Biochemist: Our target is NapD, an alphaproteobacterial chaperone that helps mature the periplasmic nitrate reductase. The site poses a mixed problem: small greasy helix residues lie beside an arginine, several glutamates and loop backbone that needs hydrogen-bonding partners. What suits one part may spoil its neighbor. The target sequence is: MSISSLVMHVRPEAIDAVTVALGEFEGVELHAVTEDSRLVVTVDQPDNRKASDTLTRLQGLSGVLNASLIYNYFEPDTDAKEEGDDSL
The binder is an antibody Fv, numbered sequentially along each chain. The starting heavy and light chains are: VH: EVQLQQSGPELEKPGASVKISCMASGYTSDKVEVNWVKQSNGKSLEWIGNIYPAYDVARYNQKFKDKATLTVDKSSSTAYMQLKSLTSEDSAVYYCAREDPLDPDIFAMAYWGQGTSVTVSS VL: DIVMTQSPATLSVTPGDRVSLSCRASQSIGKYLHWYQQKSHESPRLLIKYNSPVNIPSRFSGSGSGSDFTLSINSVEPEDVGVYYCQNTFAQPLTFGSGTKLEIK

This is the structural model for those sequences.
């Protein structure tokens, strides 16, 4: 289980469009939009490989200037996955 | 009434570089992306990349990241694309295109330059 | 990369015909699909932004969402001759379809 927190810096005029586009991704959730045009997003995926692929796809979205990983929580293939969110 | 004026045709030798310009006039904005598109054989359209002038951020199609360099001069509302290490496969018409600054919401390329023909002799 | 598949490659019609041009994306792209018209010796022209016409005759319409999109012309006129391209603007690379050539018999 992999949970990543990231900040997406988005064109100010594209915030709504990028927010809608996030709806096309499984395991992606928008938590906040700042006044300086940044989106705080979590990526919840089965493993780090899929999380990395999702992060790359998010950075490729139209209107995204860049995306920066803030925190990654990874729990190997275990039975303890139901809890364990100690992110930012 | 946005107009995009591109520089004139180029004839180059293999291995050379060329720099194409795209000047915007009319209502302009540094808050819309300038896109570059390659058209081969009058048919195939390929997105090369774009640049967001307000923050001077360029994004590239992976296929072209080692071929093209995108820059902008905001004071003259002019975008540039440099193509390096030219080969005959680079012979094409190149367009600049950008969003409508008054209606940019889904990134459509509302305005197109007239195209710049690049011919690389073999 | 998101692959945009257009069909048919060529469409030969008589003025007055109703036609439909197909565009399919290799994944869902939501509403980030646009149509361009390119006439001989001209630059592409934005024709339809998603399903909304952009300052064009009412005979043109767009429909579809997600991964399947259609451009319709309800009564073709001779001036409509050209190549029609769809384009993804959901994510980079911002890929185009291979085009549908519309020609008059």
């Amino acid at each position: 289980m992999s949970i990543s927190s990231l900040v997406m810096h988005v064109r100010p005029e594209a915030i709504d469009a990028v927010t809608v586009a996030l709806g096309e991704f499984e395991g992606v959730e928008l938590h906040a939009v700042t006044e300086d045009s940044r989106l705080v997003v979590t990526v919840d995926q089965p493993d780090n490989r899929k999380a990395s692929d999702t992060l790359t796809r998010l950075q490729g979205l139209s209107g995204v200037l860049n995306a920066s990983l803030i925190y990654n929580y990874f729990e190997p293939d275990t039975d303890a996955k139901e809890e364990g969110d100690d992110s930012l | 009434e946005v107009q995009l004026q591109q520089s004139g045709p180029e004839l180059e030798k293999p291995g050379a570089s060329v720099k194409i310009s795209c000047m915007a006039s009319g209502y302009t904005s540094d808050k819309v992306e300038v896109n570059w598109v390659k058209q081969s054989n009058g048919k195939s359209l390929e997105w090369i990349g774009n640049i967001y002038p307000a923050y001077d951020v360029a994004r590239y199609n992976q296929k072209f990241k080692d071929k093209a360099t995108l820059t902008v001069d905001k004071s003259s509302s002019t975008a540039y694309m440099q193509l390096k290490s030219l080969t005959s496969e680079d012979s094409a018409v190149y367009y600049c295109a950008r969003e409508d600054p008054l209606d940019p919401d889904i990134f459509a390329m509302a305005y197109w330059g007239q195209g710049t023909s690049v011919t690389v002799s073999s | 990369d998101i692959v945009m598949t257009q069909s048919p490659a060529t469409l030969s019609v008589t003025p007055g015909d109703r036609v439909s041009l197909s565009c399919r994306a290799s994944q869902s792209i939501g509403k980030y699909l646009h149509w361009y018209q390119q006439k001989s010796h001209e630059s592409p022209r934005l024709l339809i932004k998603y399903n909304s016409p952009v300052n064009i005759p009412s005979r043109f319409s767009g429909s579809g969402s997600g991964s399947d999109f259609t451009l319709s012309i309800n009564s073709v006129e001779p001036e409509d001759v050209g190549v029609y391209y769809c384009q993804n603007t959901f994510a980079q690379p911002l890929t185009f379809g291979s085009g549908t050539k519309l020609e008059i018999k």

Structural biologist: Every structure and every binding effect here is calculated; nothing has been measured at the bench. Each trial is compared with the baseline, the best design so far.

Biochemist: The first trial is light L94Y, in CDR-L3. It swaps an aliphatic side chain for an aromatic one with a hydroxyl. What does it do?

Structural biologist: Computed binding hardly moves, so the baseline stays as it is. Light Leu94 only grazes target Ser62, whereas Tyr94 packs against it and hydrogen-bonds to it. Meanwhile light Ala91 loses its packing on target Leu61. That loss may offset the gain.

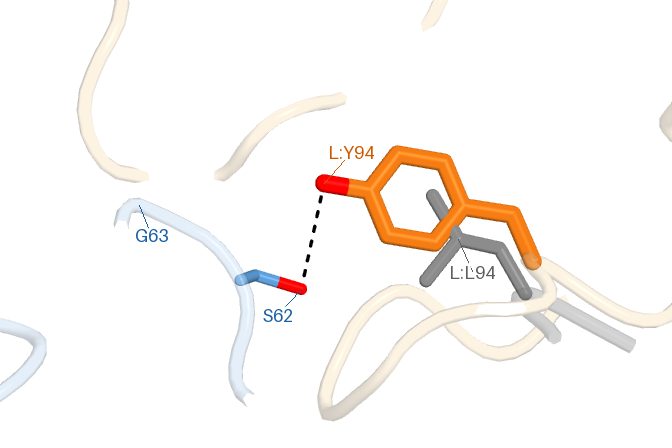
Light L94Y with target Ser62 and Gly63; the old side chain is gray, the new one orange and the target's residues blue. Each close-up shows one of several predicted models, with close polar atoms joined by dashes; only those that persist from model to model count as bonds in the text.

Biochemist: Next is heavy Y55E in CDR-H2, an aromatic ring traded for a negative charge.

Structural biologist: Computed binding goes up, and Glu55 enters the baseline. Heavy Tyr55 packs on target His9 and Leu65. Glu55 keeps the Leu65 contact and replaces the histidine packing with a hydrogen bond to His9. A polar, acidic side chain probably suits the histidine better than a ring does.

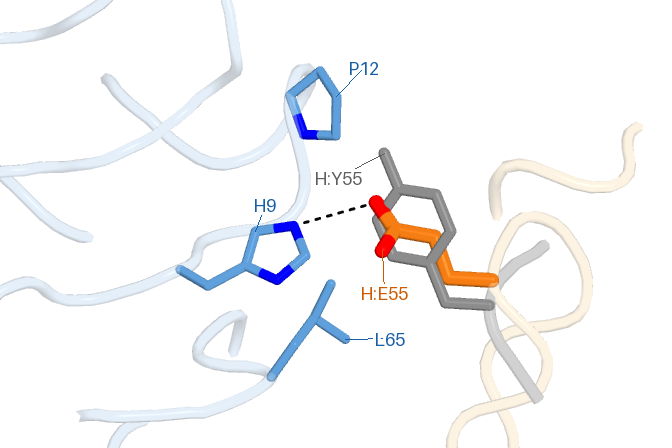
Heavy Y55E with target His9, Pro12 and Leu65.

Biochemist: In CDR-H3, heavy F107M keeps the side chain hydrophobic but removes the ring. Is that enough?

Structural biologist: Computed binding goes down, so Phe107 stays. It packs on target Ala14, Ala17, Ser62 and Gly63; Met107 keeps only Ala14 and Ser62. The likely reason is that methionine lacks the broad aromatic face that covers this patch.

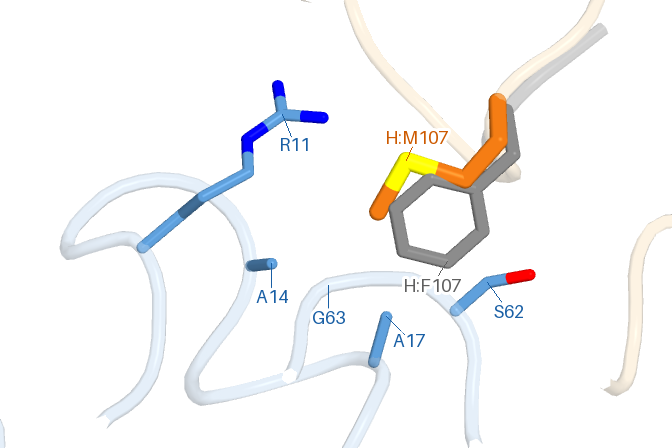
Heavy F107M with target Arg11, Ala14, Ala17, Ser62 and Gly63.

Biochemist: Then heavy R59N, back in CDR-H2. The substitution is still polar, but shorter and uncharged.

Structural biologist: That lowers computed binding, and the baseline keeps Arg59. The arginine side chain hydrogen-bonds to the backbone of target Gln59 and Val64. Asn59 makes neither bond and only brushes Val64, probably because it is too short. Heavy Tyr52 also loses its packing on target Glu13.

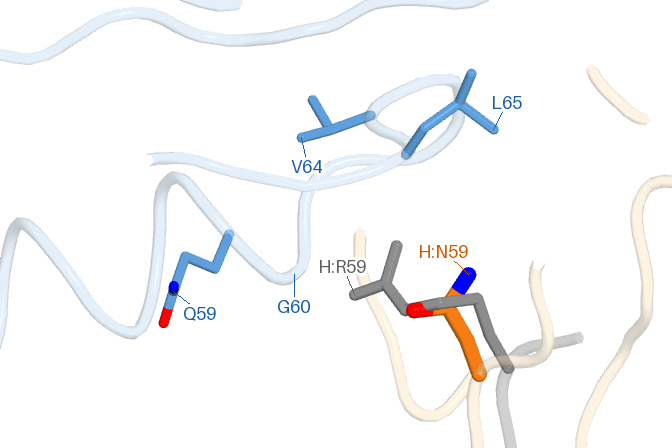
Heavy R59N with target Gln59, Gly60, Val64 and Leu65.

Biochemist: Now three substitutions arrive together: heavy K31G in CDR-H1, heavy I106P in CDR-H3 and light A91M in CDR-L3.

Structural biologist: Up goes computed binding, and all three join the baseline. Heavy Lys31 sits loosely near target Arg11 and Glu13; Gly31 gives a backbone hydrogen bond to Arg11. Heavy Ile106 has little contact with target Ala17, while Pro106 packs on both Ala14 and Ala17. Light Met91 keeps alanine's contact with target Leu61 and adds Phe25 and Arg57, as a longer side chain plausibly would. Light Tyr32 also gains a hydrogen bond to the backbone of target Ala21. The trial can't say which substitution deserves the credit.

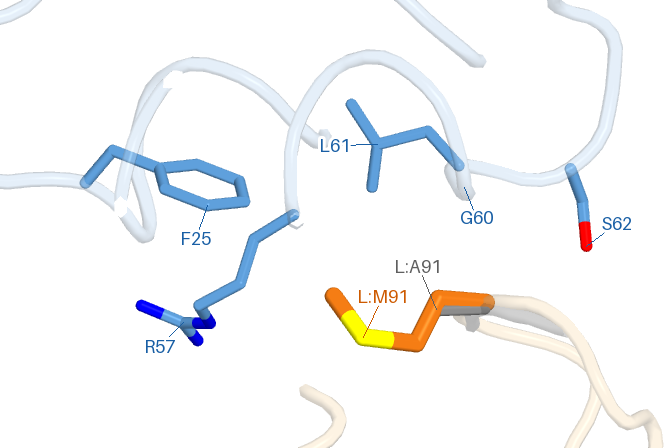
Light A91M with target Phe25, Arg57, Gly60, Leu61 and Ser62.

Biochemist: Another trio, all heavy: E33W in CDR-H1, V57I in CDR-H2 and F107R in CDR-H3. What becomes of the baseline?

Structural biologist: It stands unchanged, because computed binding falls a long way. In the baseline, Glu33 packs on target Arg11 and forms a salt bridge with it, Val57 packs on Leu65, and Phe107 covers the alanine patch. For the new side chains the model gives no placement reliable enough to read contacts from. Charge offers a partial explanation: the trio removes an acid that pairs with Arg11 and adds a second positive charge nearby. The three effects can't be separated.

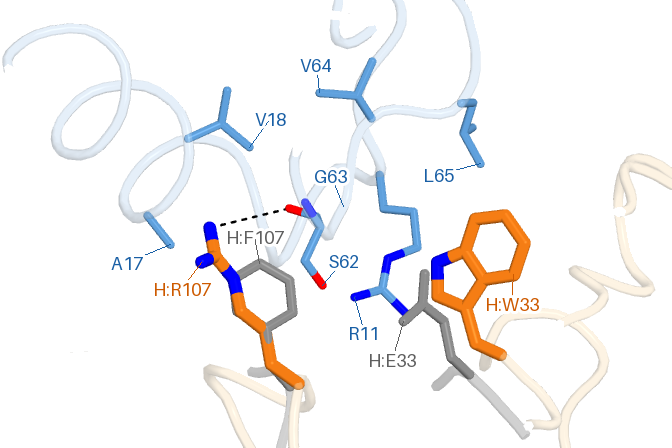
Heavy F107R and heavy E33W with target Arg11, Ala17, Val18, Ser62, Gly63, Val64 and Leu65.

Biochemist: The light chain gets its own set: S28E and Y32T in CDR-L1, with F90L in CDR-L3.

Structural biologist: Together they bring computed binding down, and none is kept. Light Ser28 hydrogen-bonds to target Glu24, a bond that Glu28 loses, as two like charges might be expected to do. Thr32 has no lasting contact with the target, whereas Tyr32 packs on Ala21 and hydrogen-bonds to the backbone of Ala17 and Ala21. Leu90 retains its hydrogen bonds to Ser62 and its packing on Ala21 and Leu61, but gives up Glu24 and Phe25. How much each change costs is unknown.

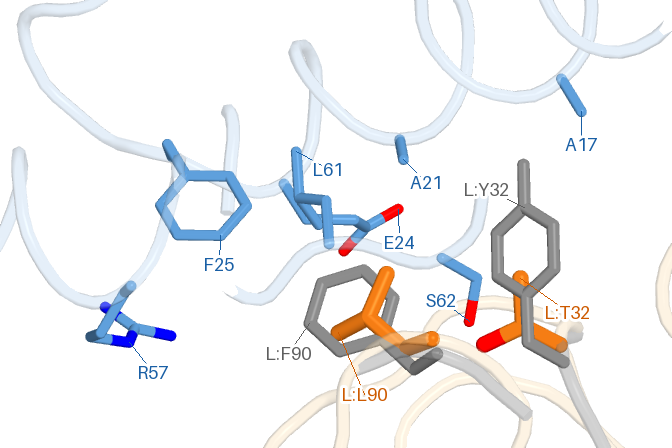
Light F90L and light Y32T with target Ala17, Ala21, Glu24, Phe25, Arg57, Leu61 and Ser62.

Biochemist: Heavy Y52W, in CDR-H2, exchanges one large aromatic for a larger one.

Structural biologist: Computed binding drops sharply, so Tyr52 remains. Trp52 still packs on target Arg11 and Leu65 and adds Pro12, but tyrosine's hydrogen bond to Glu13 is gone. Its neighbor, heavy Glu55, also loses its contacts with His9 and Leu65. The larger ring system may disturb that neighbor while lacking tyrosine's hydroxyl.

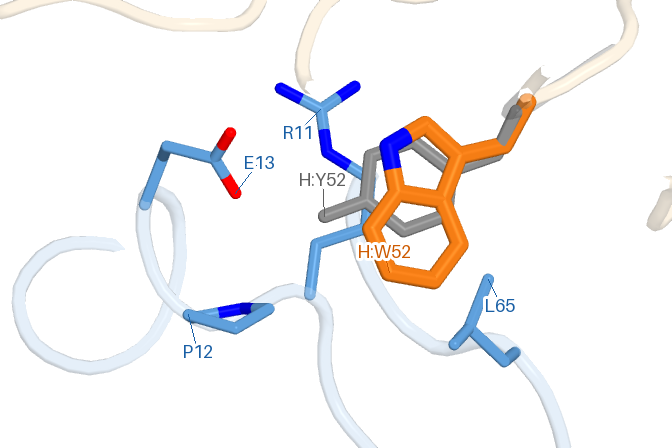
Heavy Y52W with target Arg11, Pro12, Glu13 and Leu65.

Biochemist: Position 59 of the heavy chain comes up again, this time as R59I: branched, greasy and uncharged.

Structural biologist: The fall in computed binding is large, and Arg59 stays. Ile59 only skims target Val64, and the hydrogen bonds to the backbone of Gln59 and Val64 vanish, since its side chain can't form any. Contacts also disappear in the light chain: Ser28 with Glu24, Tyr32 with the backbone of Ala17, and Phe90 with Ala21. The contact list doesn't explain how a change in CDR-H2 reaches that far.

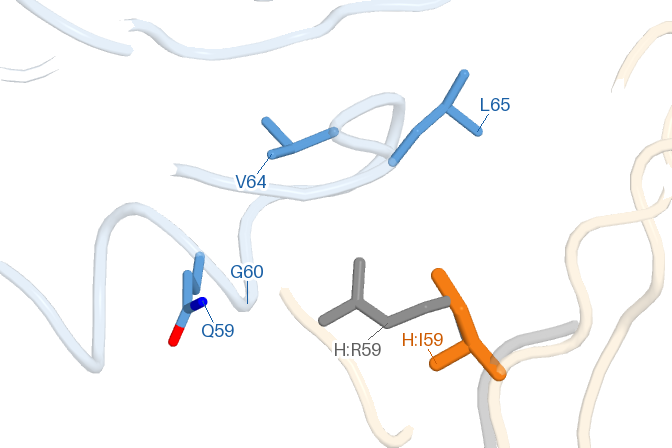
Heavy R59I with target Gln59, Gly60, Val64 and Leu65.

Biochemist: Three more come as a group: heavy F107L, light F90V and light L94F.

Structural biologist: This group greatly weakens computed binding, and the baseline is untouched. Heavy Leu107 barely reaches Ser62, losing Ala14, Ala17 and Gly63. Light Val90 keeps a backbone hydrogen bond with Ser62 but none of phenylalanine's packing. Light Phe94 does pack on Ser62, and a few contacts appear elsewhere, yet several hydrogen bonds are lost, including heavy Tyr52 to Glu13. Replacing two rings with smaller side chains plausibly uncovers greasy surface, though the shares of blame stay unknown.

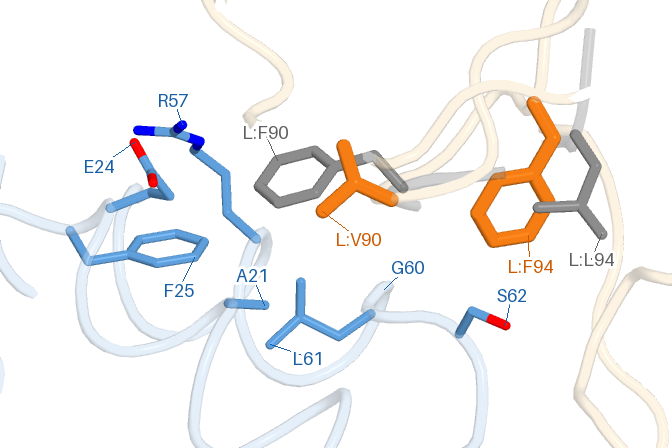
Light F90V and light L94F with target Ala21, Glu24, Phe25, Arg57, Gly60, Leu61 and Ser62.

Biochemist: Light Y32F, in CDR-L1, removes a single hydroxyl. What does that do?

Structural biologist: Computed binding goes up, and Phe32 becomes part of the baseline. Tyr32 gives up its hydrogen bonds to the backbone of target Ala17 and Ala21. In return, Phe32 packs on Ala17, Val20 and Ala21, and light Gln92 gains packing on Gly60. A less polar ring seems to fit this greasy helix face better.

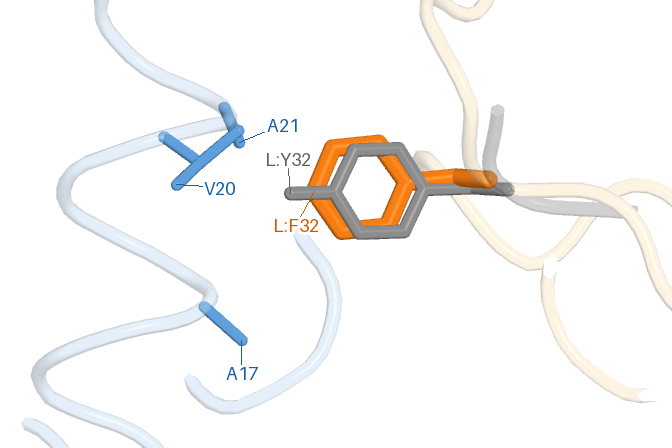
Light Y32F with target Ala17, Val20 and Ala21.

Biochemist: And light F32I, which stays hydrophobic without the ring?

Structural biologist: Computed binding goes down; Phe32 holds its place. Ile32 just touches Ala21, losing Ala17 and Val20, and Gln92 no longer packs on Gly60. Greasiness alone appears insufficient here, and the smaller side chain probably covers too little.

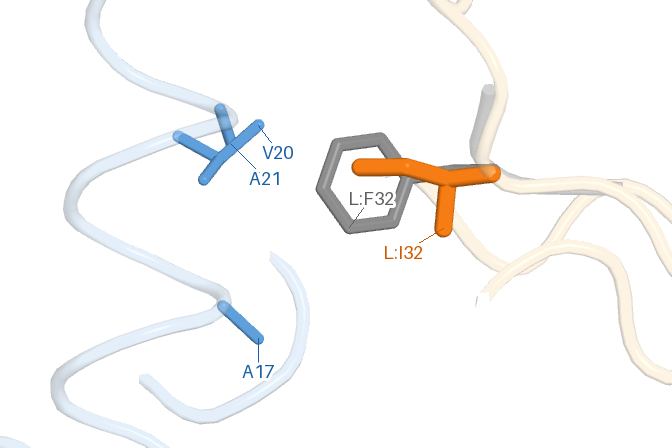
Light F32I with target Ala17, Val20 and Ala21.

Biochemist: Heavy F107E puts an acid in CDR-H3, with target Arg11 nearby.

Structural biologist: Computed binding falls steeply, and Phe107 is retained. Glu107 does form a salt bridge with Arg11, plus a hydrogen bond to the backbone of Gly63, and it still packs on Ser62. It loses Ala14 and Ala17, however. The new charge pairing apparently doesn't repay the lost greasy contact.

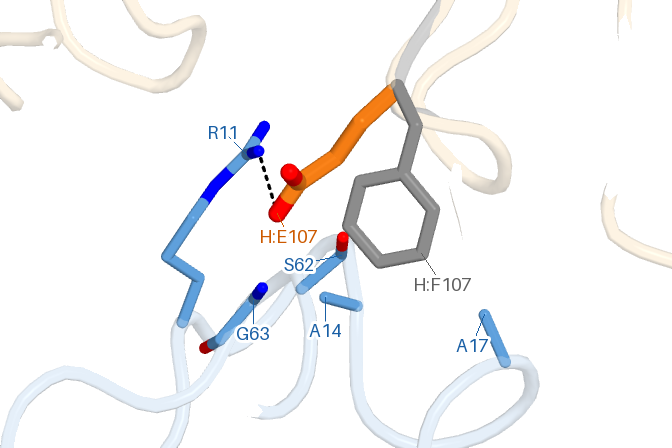
Heavy F107E with target Arg11, Ala14, Ala17, Ser62 and Gly63.

Biochemist: Heavy R59K preserves the positive charge at position 59 with a different head group.

Structural biologist: Computed binding stays about level, so the baseline keeps arginine. Lys59 trades the hydrogen bonds to the backbone of Gln59 and Val64 for one to the backbone of Leu65, and also packs on Leu65. A long, charged side chain can evidently find another backbone partner here.

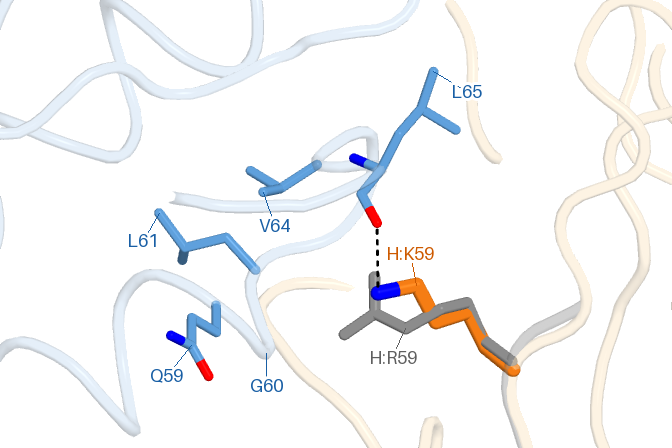
Heavy R59K with target Gln59, Gly60, Leu61, Val64 and Leu65.

Biochemist: Next, heavy G31N, light F32Y and light M91L are made together.

Structural biologist: Computed binding goes down, and none is adopted. Heavy Asn31 keeps the backbone hydrogen bond to Arg11, and light Leu91 still packs on Arg57 and Leu61. Light Tyr32 recovers a hydrogen bond to the backbone of Ala21 but loses Ala17 and Val20. That agrees with the earlier gain from Y32F, although this trial doesn't isolate it.

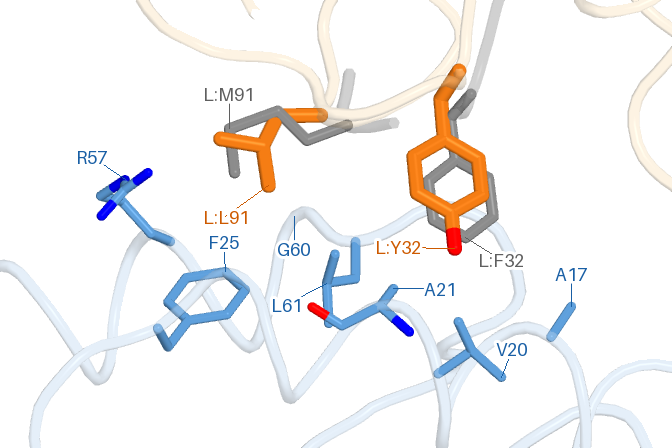
Light M91L and light F32Y with target Ala17, Val20, Ala21, Phe25, Arg57, Gly60 and Leu61.

Biochemist: Light G30A adds one methyl group in CDR-L1. Does it matter?

Structural biologist: Not noticeably: computed binding is about the same, and Gly30 stays. Ala30 packs on target Glu24, which glycine only grazes, while heavy Glu55 loses its hydrogen bond to His9. The two changes may roughly cancel.

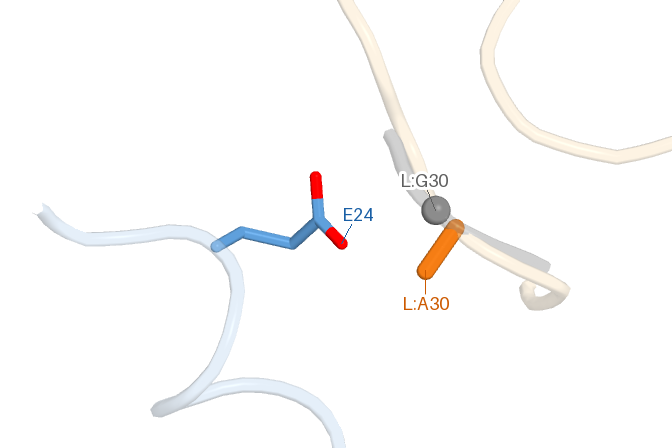
Light G30A with target Glu24.

Biochemist: Which design stands at the end, and how does it compare with the start?

Structural biologist: It is the baseline after Y32F, carrying heavy K31G, Y55E and I106P with light Y32F and A91M. Its computed binding is far better than the starting design's. The final heavy and light chains are: VH: EVQLQQSGPELEKPGASVKISCMASGYTSDGVEVNWVKQSNGKSLEWIGNIYPAEDVARYNQKFKDKATLTVDKSSSTAYMQLKSLTSEDSAVYYCAREDPLDPDPFAMAYWGQGTSVTVSS VL: DIVMTQSPATLSVTPGDRVSLSCRASQSIGKFLHWYQQKSHESPRLLIKYNSPVNIPSRFSGSGSGSDFTLSINSVEPEDVGVYYCQNTFMQPLTFGSGTKLEIK

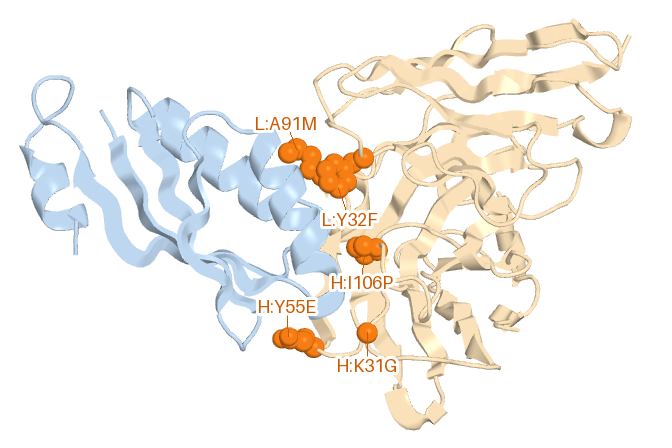
The whole final complex, with the target pale blue, the binder pale orange and the side chains that differ from the start as orange spheres.

Biochemist: So what does this target want from a binder?

Structural biologist: The predictions favor aromatic rings over the greasy surface. Heavy Phe107 is the clearest case: methionine and glutamate each lower computed binding on their own, and the trials with leucine or arginine fall further, though in company. Light position 32 favors phenylalanine over tyrosine or isoleucine. Light Phe90 looks useful too, but its replacements were only tried in groups.

Biochemist: And the polar positions?

Structural biologist: Heavy position 59 favors a long, positively charged side chain that reaches loop backbone; arginine and lysine score alike, while asparagine and isoleucine lose out. Heavy Tyr52 is favored for combining packing with a hydrogen bond to Glu13, and heavy Glu55 for its bond to His9. Heavy Glu33 and Glu99 both pair with Arg11, but Glu33 was changed only within a group and Glu99 never was. The benefit of heavy Gly31 and Pro106 and light Met91 is likewise known only for the three together.

Biochemist: What should a designer avoid?

Structural biologist: The predictions speak against charge at heavy 107, short or greasy side chains at heavy 59, and extra bulk at heavy 52. They also caution against counting a new contact as a gain before checking what its neighbors lose.